# Reading a nanobody interface on desulfoferrodoxin

Our starting design is a nanobody that rests against desulfoferrodoxin mainly through two loops, CDR2 and CDR3.

Target sequence: MTQLREVYYCEKCGNVVEVLNEGAPALVCCGVPMEKLEAKTEDASTEKHVPFVQEVEGGVLVKVGQNQAHPMLENHYIKFIEVVRKDKVYRLELKPNDMPEGFFPVKKEDIIEVREWCNLHGFWKS

Starting nanobody: QVQLQESGGGLVQTGGSLRLSCKASGRTSSIKVMAWSRQAPGKQREFVASIVLVDDFPYYSGSVKGRFTVSRDNAKETVYLQMNDLKPEDSAVYYCAARLRSIIQDSSEAYPYWGRGTQVTVSS

The two are predicted to dock like this:
């Protein structure tokens, strides 16, 4: 069964979809069931993926990562950052040459999850 | 169309080291990630480590991080798992796996290709 806010991935074409209304037991893309993504929570190398959340005036600043920015190249970049709260999802869509960071007008204590998608290395959360 | 062959398993004492190898053959140019999983008797298969082949980006399970290192040679057809500071709970059949997309996944269902496995036994 799908759940609200779950993210699914197609191994065949690379489509990434987010569930906005939970439903049927499987999502199908390219003739096969899509993979449910589980966001990774620990960095394994010097390249940082786990989002860092810093309280600032009026909300939070989210960085990928805290002291060393993730690459933002045409073939290797953070495509989006999401901040999930109970009743809202904020999504910042990024492009190559952007900074891998963004401001979100939400109190840190109201955040359920902060997550990001790297086009090469997948799904990560804090 | 992808075939994976593990080697290097064996019996080793606690605290010792082993290096596993996995050689890929067939349509190897389509492989984007190679990974290691293990299965002990009576337990479910668990993810150990993976390496993204385009940039040699490694990823480890928490249980082996700091003790195991995944790598590959310049030919890019053989992946290694260097296992250090081995413990009895590391005893298992170790499997090599491959997938055709670069994103990192630790679920067995994400890997369409598997080797036959190699036994690692760590004695007390």
């Amino acid at each position: 069964m799908t759940q609200l806010r779950e993210v699914y991935y197609c191994e065949k074409c690379g489509n990434v979809v987010e569930v906005l209304n939970e439903g049927a037991p499987a999502l199908v893309c390219c003739g096969v069931p899509m993979e449910k993504l589980e966001a990774k929570t620990e960095d394994a190398s010097t390249e940082k993926h786990v989002p860092f959340v810093q309280e600032v005036e009026g909300g939070v600043l989210v960085k990928v990562g805290q002291n060393q920015a993730h690459p933002m190249l045409e073939n290797h970049y953070i495509k989006f950052i999401e901040v999930v709260r109970k009743d809202k999802v904020y999504r910042l869509e990024l492009k190559p040459n952007d900074m891998p960071e963004g401001f979100f007008p939400v109190k840190k204590e109201d955040i359920i999850e902060v997550r990001e998608w790297c086009n090469l290395h997948g799904f990560w959360k804090s | 169309q992808v075939q994976l062959q593990e080697s290097g398993g064996g019996l080793v004492q606690t605290g010792g080291s082993l290096r596993l190898s996995c050689k890929a053959s067939g349509r190897t140019s389509s492989i984007k990630v190679m990974a290691w999983s293990r299965q002990a008797p009576g337990k479910q298969r668990e993810f150990v480590a993976s390496i993204v082949l385009v940039d040699d980006f490694p990823y480890y399970s928490g249980s082996v991080k700091g003790r195991f290192t995944v790598s590959r040679d310049n030919a890019k057809e053989t992946v290694y798992l260097q296992m250090n500071d081995l413990k009895p709970e590391d005893s298992a059949v170790y499997y090599c796996a491959a997938r055709l997309r670069s994103i990192i996944q630790d679920s067995s269902e994400a890997y369409p290709y598997w080797g036959r496995g190699t036994q690692v036994t760590v004695s007390s």

Numbering runs sequentially along each chain, not by an antibody scheme. CDR2 lies against the target's S45, E47, H49, L120, H121 and W124. CDR3 also meets L120 and H121, and extends to the target's Y9, E11, E35, L37, K40 and W117, with binder R99 forming a salt bridge to E35. Every structure and outcome here is computed, not measured.

Each round mutates the incumbent, the best design so far.

## Round 1: V52L

Binder V52, in CDR2, rests against target H121. What happens when it becomes the longer leucine?

The mutant underperforms in silico and is dropped. Leucine only grazes target L120 and H121, and over in CDR3, R101 loses contact with target Y9. The extra length probably shifts how the nanobody sits.

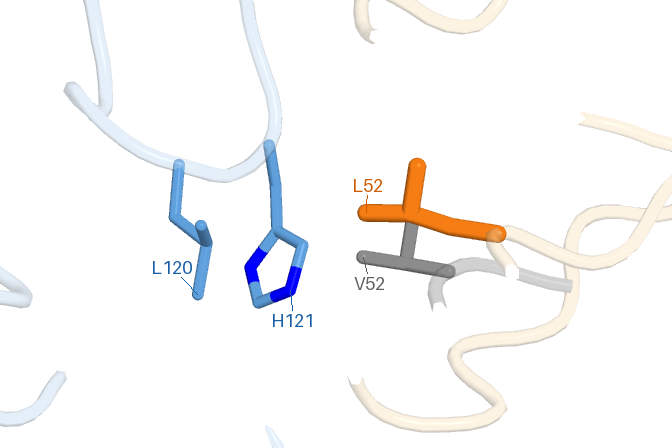
V52L beside target L120 and H121, with the old side chain gray, the new one orange and target residues blue. Dashes in these pictures mark polar contacts in a single prediction; some don't hold up in repeat predictions, and the text doesn't count them.

## Round 2: P58T

Binder P58 touches target S45. Does it matter if this CDR2 proline becomes threonine?

Predicted binding is essentially unchanged, so the incumbent stays. Threonine brushes target A44 and S45, suggesting that the proline ring contributes little of its own.

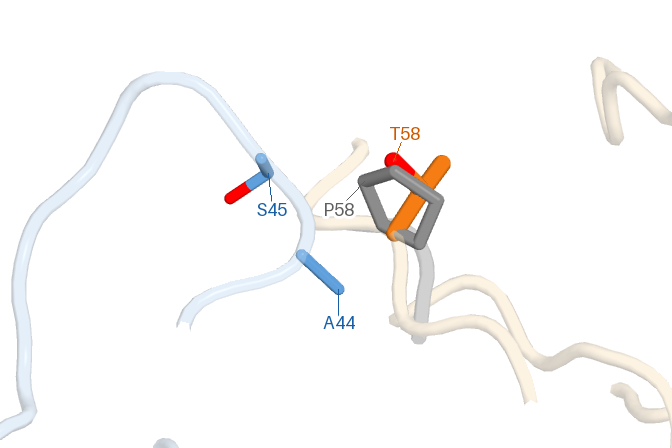
P58T beside target A44 and S45.

## Round 3: V52T and F57W

Binder V52 touches target H121, while binder F57 lies against target E47, H49, H121 and W124. How does the design fare with a polar threonine and a larger tryptophan in their places?

It is a poorer predicted binder, and neither mutation is kept. The nanobody cannot be placed reliably, so no contacts explain the result, and we cannot divide the blame.

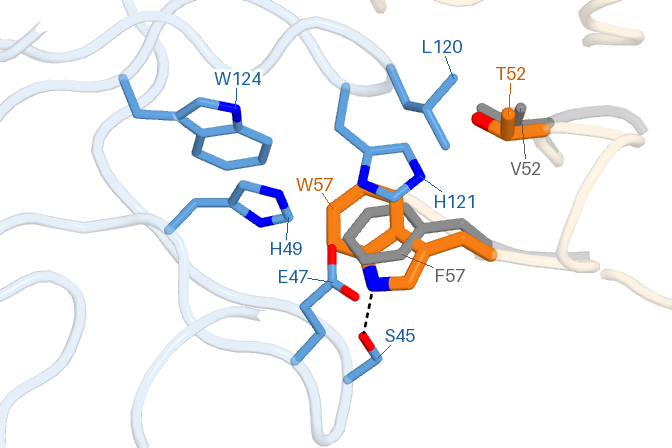
V52T and F57W among target residues including E47, H49, H121 and W124.

## Round 4: Q105S

In CDR3, binder Q105 leans on target L37. What follows from shortening it to serine?

The modelled interaction gets stronger, and Q105S joins the incumbent. Serine trades the L37 contact for a hydrogen bond to target E35. A hydroxyl is a good donor to a carboxylate, and a short side chain has little flexibility to lose, which may explain the gain.

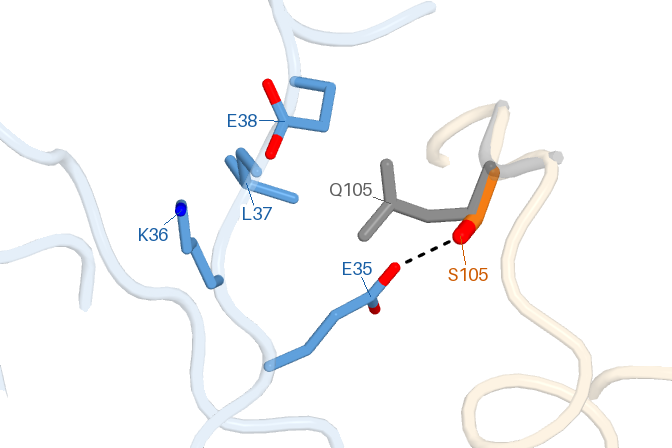
Q105S beside target E35, K36, L37 and E38.

## Round 5: R101T

Binder R101, in CDR3, lies along target Y9, E11 and C13 and hydrogen-bonds to the backbone of E11 and K12. What does a small, neutral threonine do here?

It outperforms arginine in silico and is carried forward. Threonine still touches target Y9 and E11 and adds a hydrogen bond to Y9, while binder I104 gains a backbone-to-backbone hydrogen bond with target H121. The compact residue seems to let the loop settle better against the target.

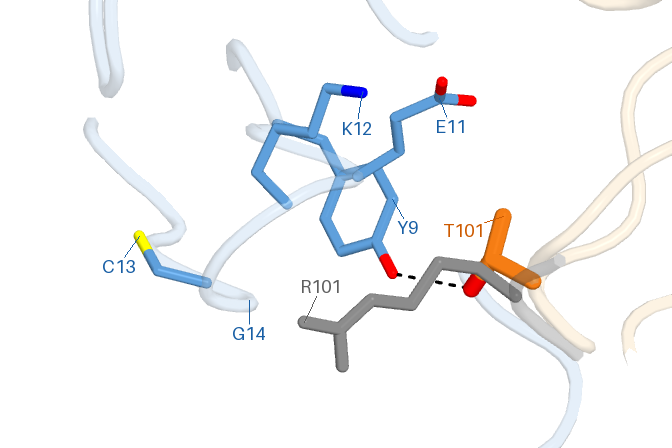
R101T beside target Y9, E11, K12 and C13.

## Round 6: S102H

Next along the loop, binder S102 touches target L120 and hydrogen-bonds to its backbone. How does histidine compare?

The mutant is predicted to bind more weakly, so serine stays. Histidine keeps both interactions, but the backbone bond between binder I104 and target H121 disappears. The ring may fit only by displacing the loop around it.

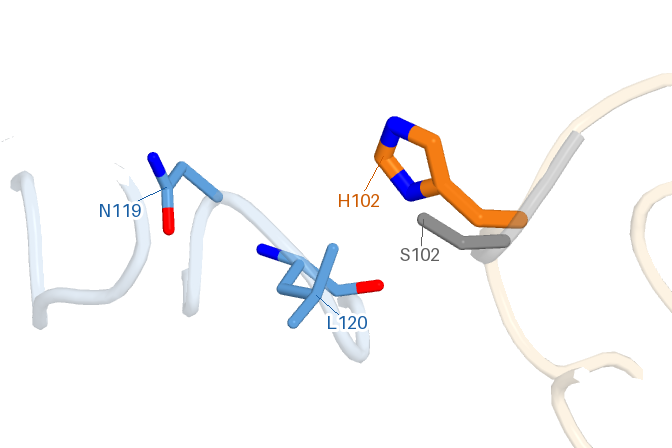
S102H beside target N119 and L120.

## Round 7: D55E

Binder D55, in CDR2, hydrogen-bonds to target H121 and sits near target E47, another negative charge. What if glutamate moves the carboxylate one carbon farther out?

The modelled interaction gets much weaker, and the incumbent stands. The hydrogen bond survives and the like charges separate, but binder V52 loses its packing with target H121, as do V54 and S102 with target L120. That loss apparently outweighs both the charge relief and a new contact between binder F57 and target S45.

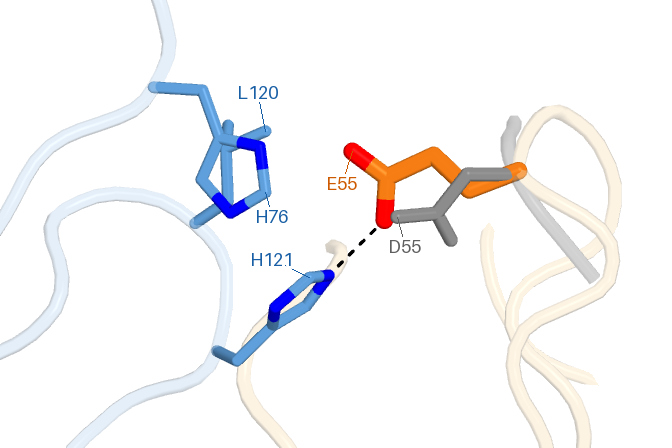
D55E beside target H76, L120 and H121.

## Round 8: T101W

Binder T101 touches target Y9 and E11 and hydrogen-bonds to Y9. What comes of offering that tyrosine a tryptophan neighbour?

The result is a far poorer predicted binder, and threonine remains. Tryptophan touches only target E11. Binder S102 loses its packing with target L120, and binder I104 loses its backbone hydrogen bonds to target K40 and H121. Since arginine also trails threonine, this position probably suits a small residue.

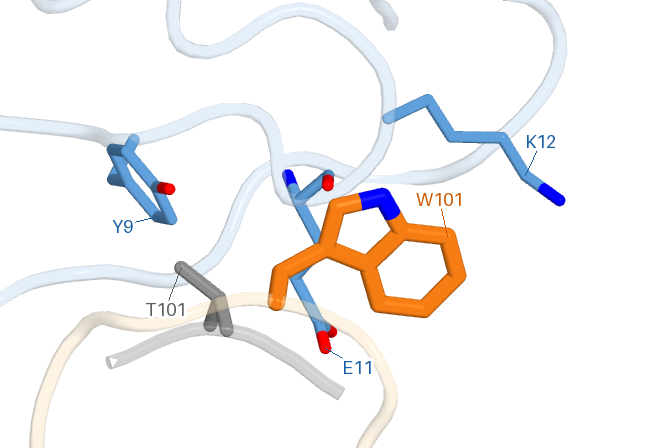
T101W beside target Y9, E11 and K12.

## Round 9: V52I

We return to binder V52 and its contact with target H121. What do you expect from isoleucine, which keeps valine's branching and adds a carbon?

It underperforms by a wide margin in silico and is discarded. The predicted placement is too uncertain to show why. Taken with leucine, it hints that room here is limited.

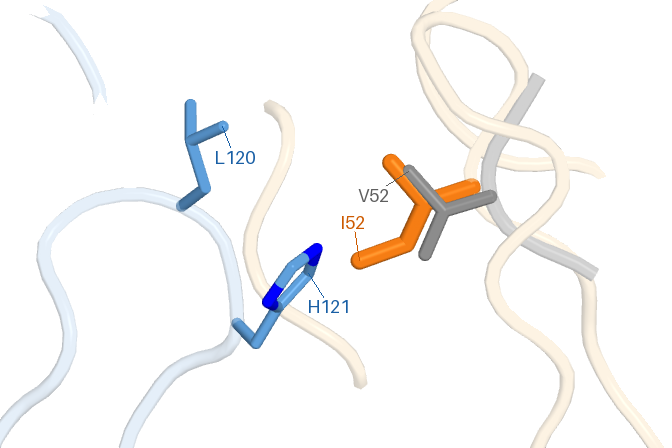
V52I beside target L120 and H121.

## Round 10: Y59R and L100P

Binder Y59, in CDR2, lies against target K40 and W124, while L100, in CDR3, has no consistent target contact. What happens when they become arginine and proline?

Together they weaken the modelled interaction, and both are dropped. Arginine keeps target K40, exchanges W124 for A44 and hydrogen-bonds to the backbone of E42. Proline skims target E11, and binder I104 loses its backbone bond with target H121. Lost aromatic packing or a constrained CDR3 could be responsible, but this round cannot separate them.

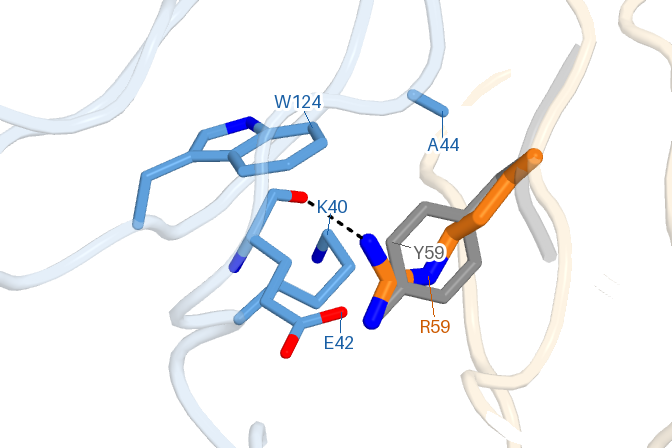
Y59R beside target K40, E42, A44 and W124.

## Round 11: I103L

Binder I103, in CDR3, nestles against target Y9, W117 and G122. Does the target distinguish it from its isomer leucine?

The mutant is predicted to bind far more weakly, so isoleucine stays. Leucine retains target Y9 and W117 but trades G122 for L37. Binder S102 loses its hold on target L120, and binder I104 its backbone bond with target H121. With size and hydrophobicity so alike, the position of the branch is the likely cause.

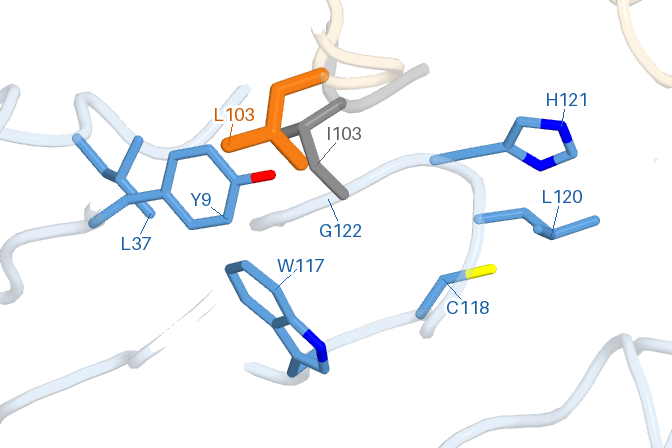
I103L among target residues including Y9, L37, W117 and G122.

## Round 12: D55Y

Binder D55 still hydrogen-bonds to target H121, close to the negative E47. How does an uncharged, aromatic tyrosine fare?

It makes a much poorer predicted binder and is set aside. No dependable placement emerges, so there are no contacts to read. Glutamate and tyrosine are both longer than aspartate, which suggests that a short reach matters here.

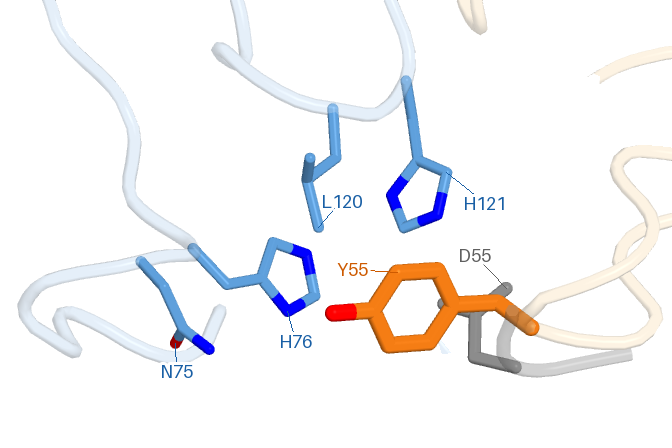
D55Y beside target N75, H76, L120 and H121.

## Round 13: I104Q

Binder I104, in CDR3, rests against target K40 and H121, and its backbone hydrogen-bonds to both. What changes with a polar glutamine?

The modelled interaction weakens sharply, and the incumbent holds. Only a faint contact with target K40 remains at this position. Binder T101 also loses its hydrogen bond to target Y9, and binder S102 lets go of target L120. The hydrophobic side chain probably anchors this whole stretch of loop.

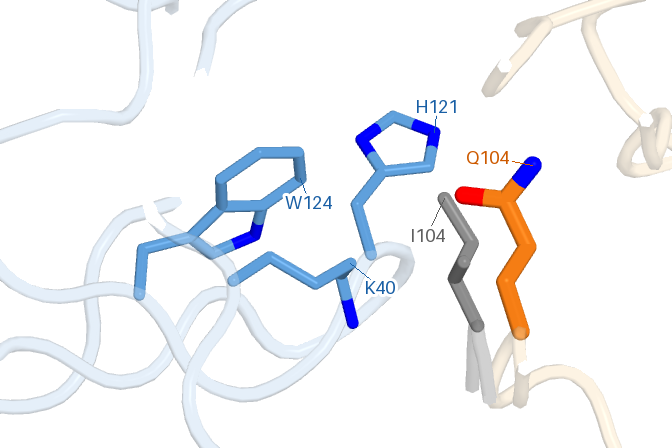
I104Q beside target K40, H121 and W124.

## Round 14: Y59F

Binder Y59 sits against target K40 and W124. What is the effect of removing just its hydroxyl?

The two designs perform about equally in silico, and tyrosine is retained. Phenylalanine preserves both contacts, so the ring appears to do the work. A new salt bridge from framework K65 to target E42 brings no evident net gain.

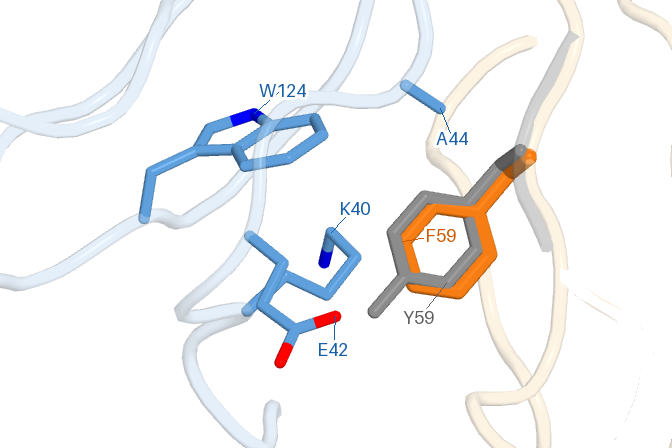
Y59F beside target K40, E42, A44 and W124.

## Round 15: V33T and P112R

Neither binder V33, in CDR1, nor P112, in CDR3, touches the target consistently. What happens when they become threonine and arginine?

The double mutant is predicted to bind more tightly and becomes the incumbent. T33 still makes no lasting contact, while R112 forms a salt bridge with target E11, despite the nearby positive K12. Binder D106 gains a salt bridge with target K40, and binder I103 reaches target L37. In exchange, binder V52 leaves target H121 and binder I104 loses its backbone bond to target K40. The new charge pairs are a plausible explanation, but neither mutation is tested alone, so the credit goes to the pair.

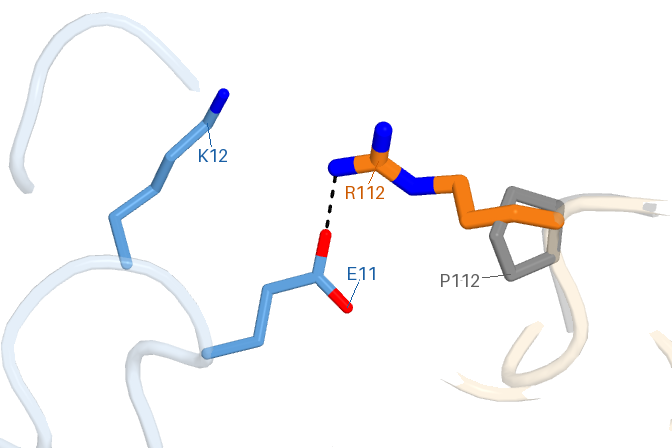
P112R beside target E11 and K12.

## What the target wants

The best design overall carries V33T, R101T, Q105S and P112R. It is a far better predicted binder than the starting nanobody, and its interface is modelled with confidence.

Final nanobody: QVQLQESGGGLVQTGGSLRLSCKASGRTSSIKTMAWSRQAPGKQREFVASIVLVDDFPYYSGSVKGRFTVSRDNAKETVYLQMNDLKPEDSAVYYCAARLTSIISDSSEAYRYWGRGTQVTVSS

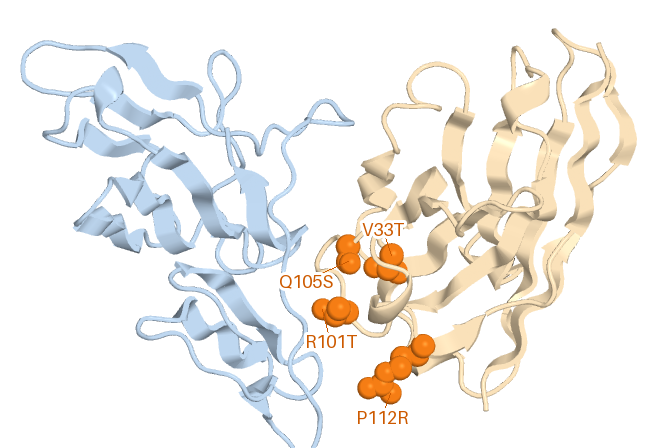
The whole final complex, with the target pale blue, the binder pale orange and side chains that differ from the start as orange spheres.

The predictions favor a CDR3 that fits closely against target Y9, W117, L120 and H121. That means small hydroxyl-bearing residues at binder positions 101 and 102, followed by isoleucines at 103 and 104, with the backbone of I104 bonded to target H121. Around this core, the favored design answers the target's charges: binder R99 and S105 meet E35, D106 meets K40, and R112 meets E11.

In CDR2, the predictions favor valine at 52 and aspartate at 55, even with target E47 nearby. Binder F57 and Y59 supply aromatic packing around target W124. Phenylalanine serves about as well at 59, and position 58 accepts threonine.

They argue against added bulk at binder positions 52, 55, 101 and 102, altered branching at 103, and a polar residue like glutamine at 104. Several such mutations keep some local contacts while their neighbours lose theirs, so judge each one by what it does to the whole modelled interface.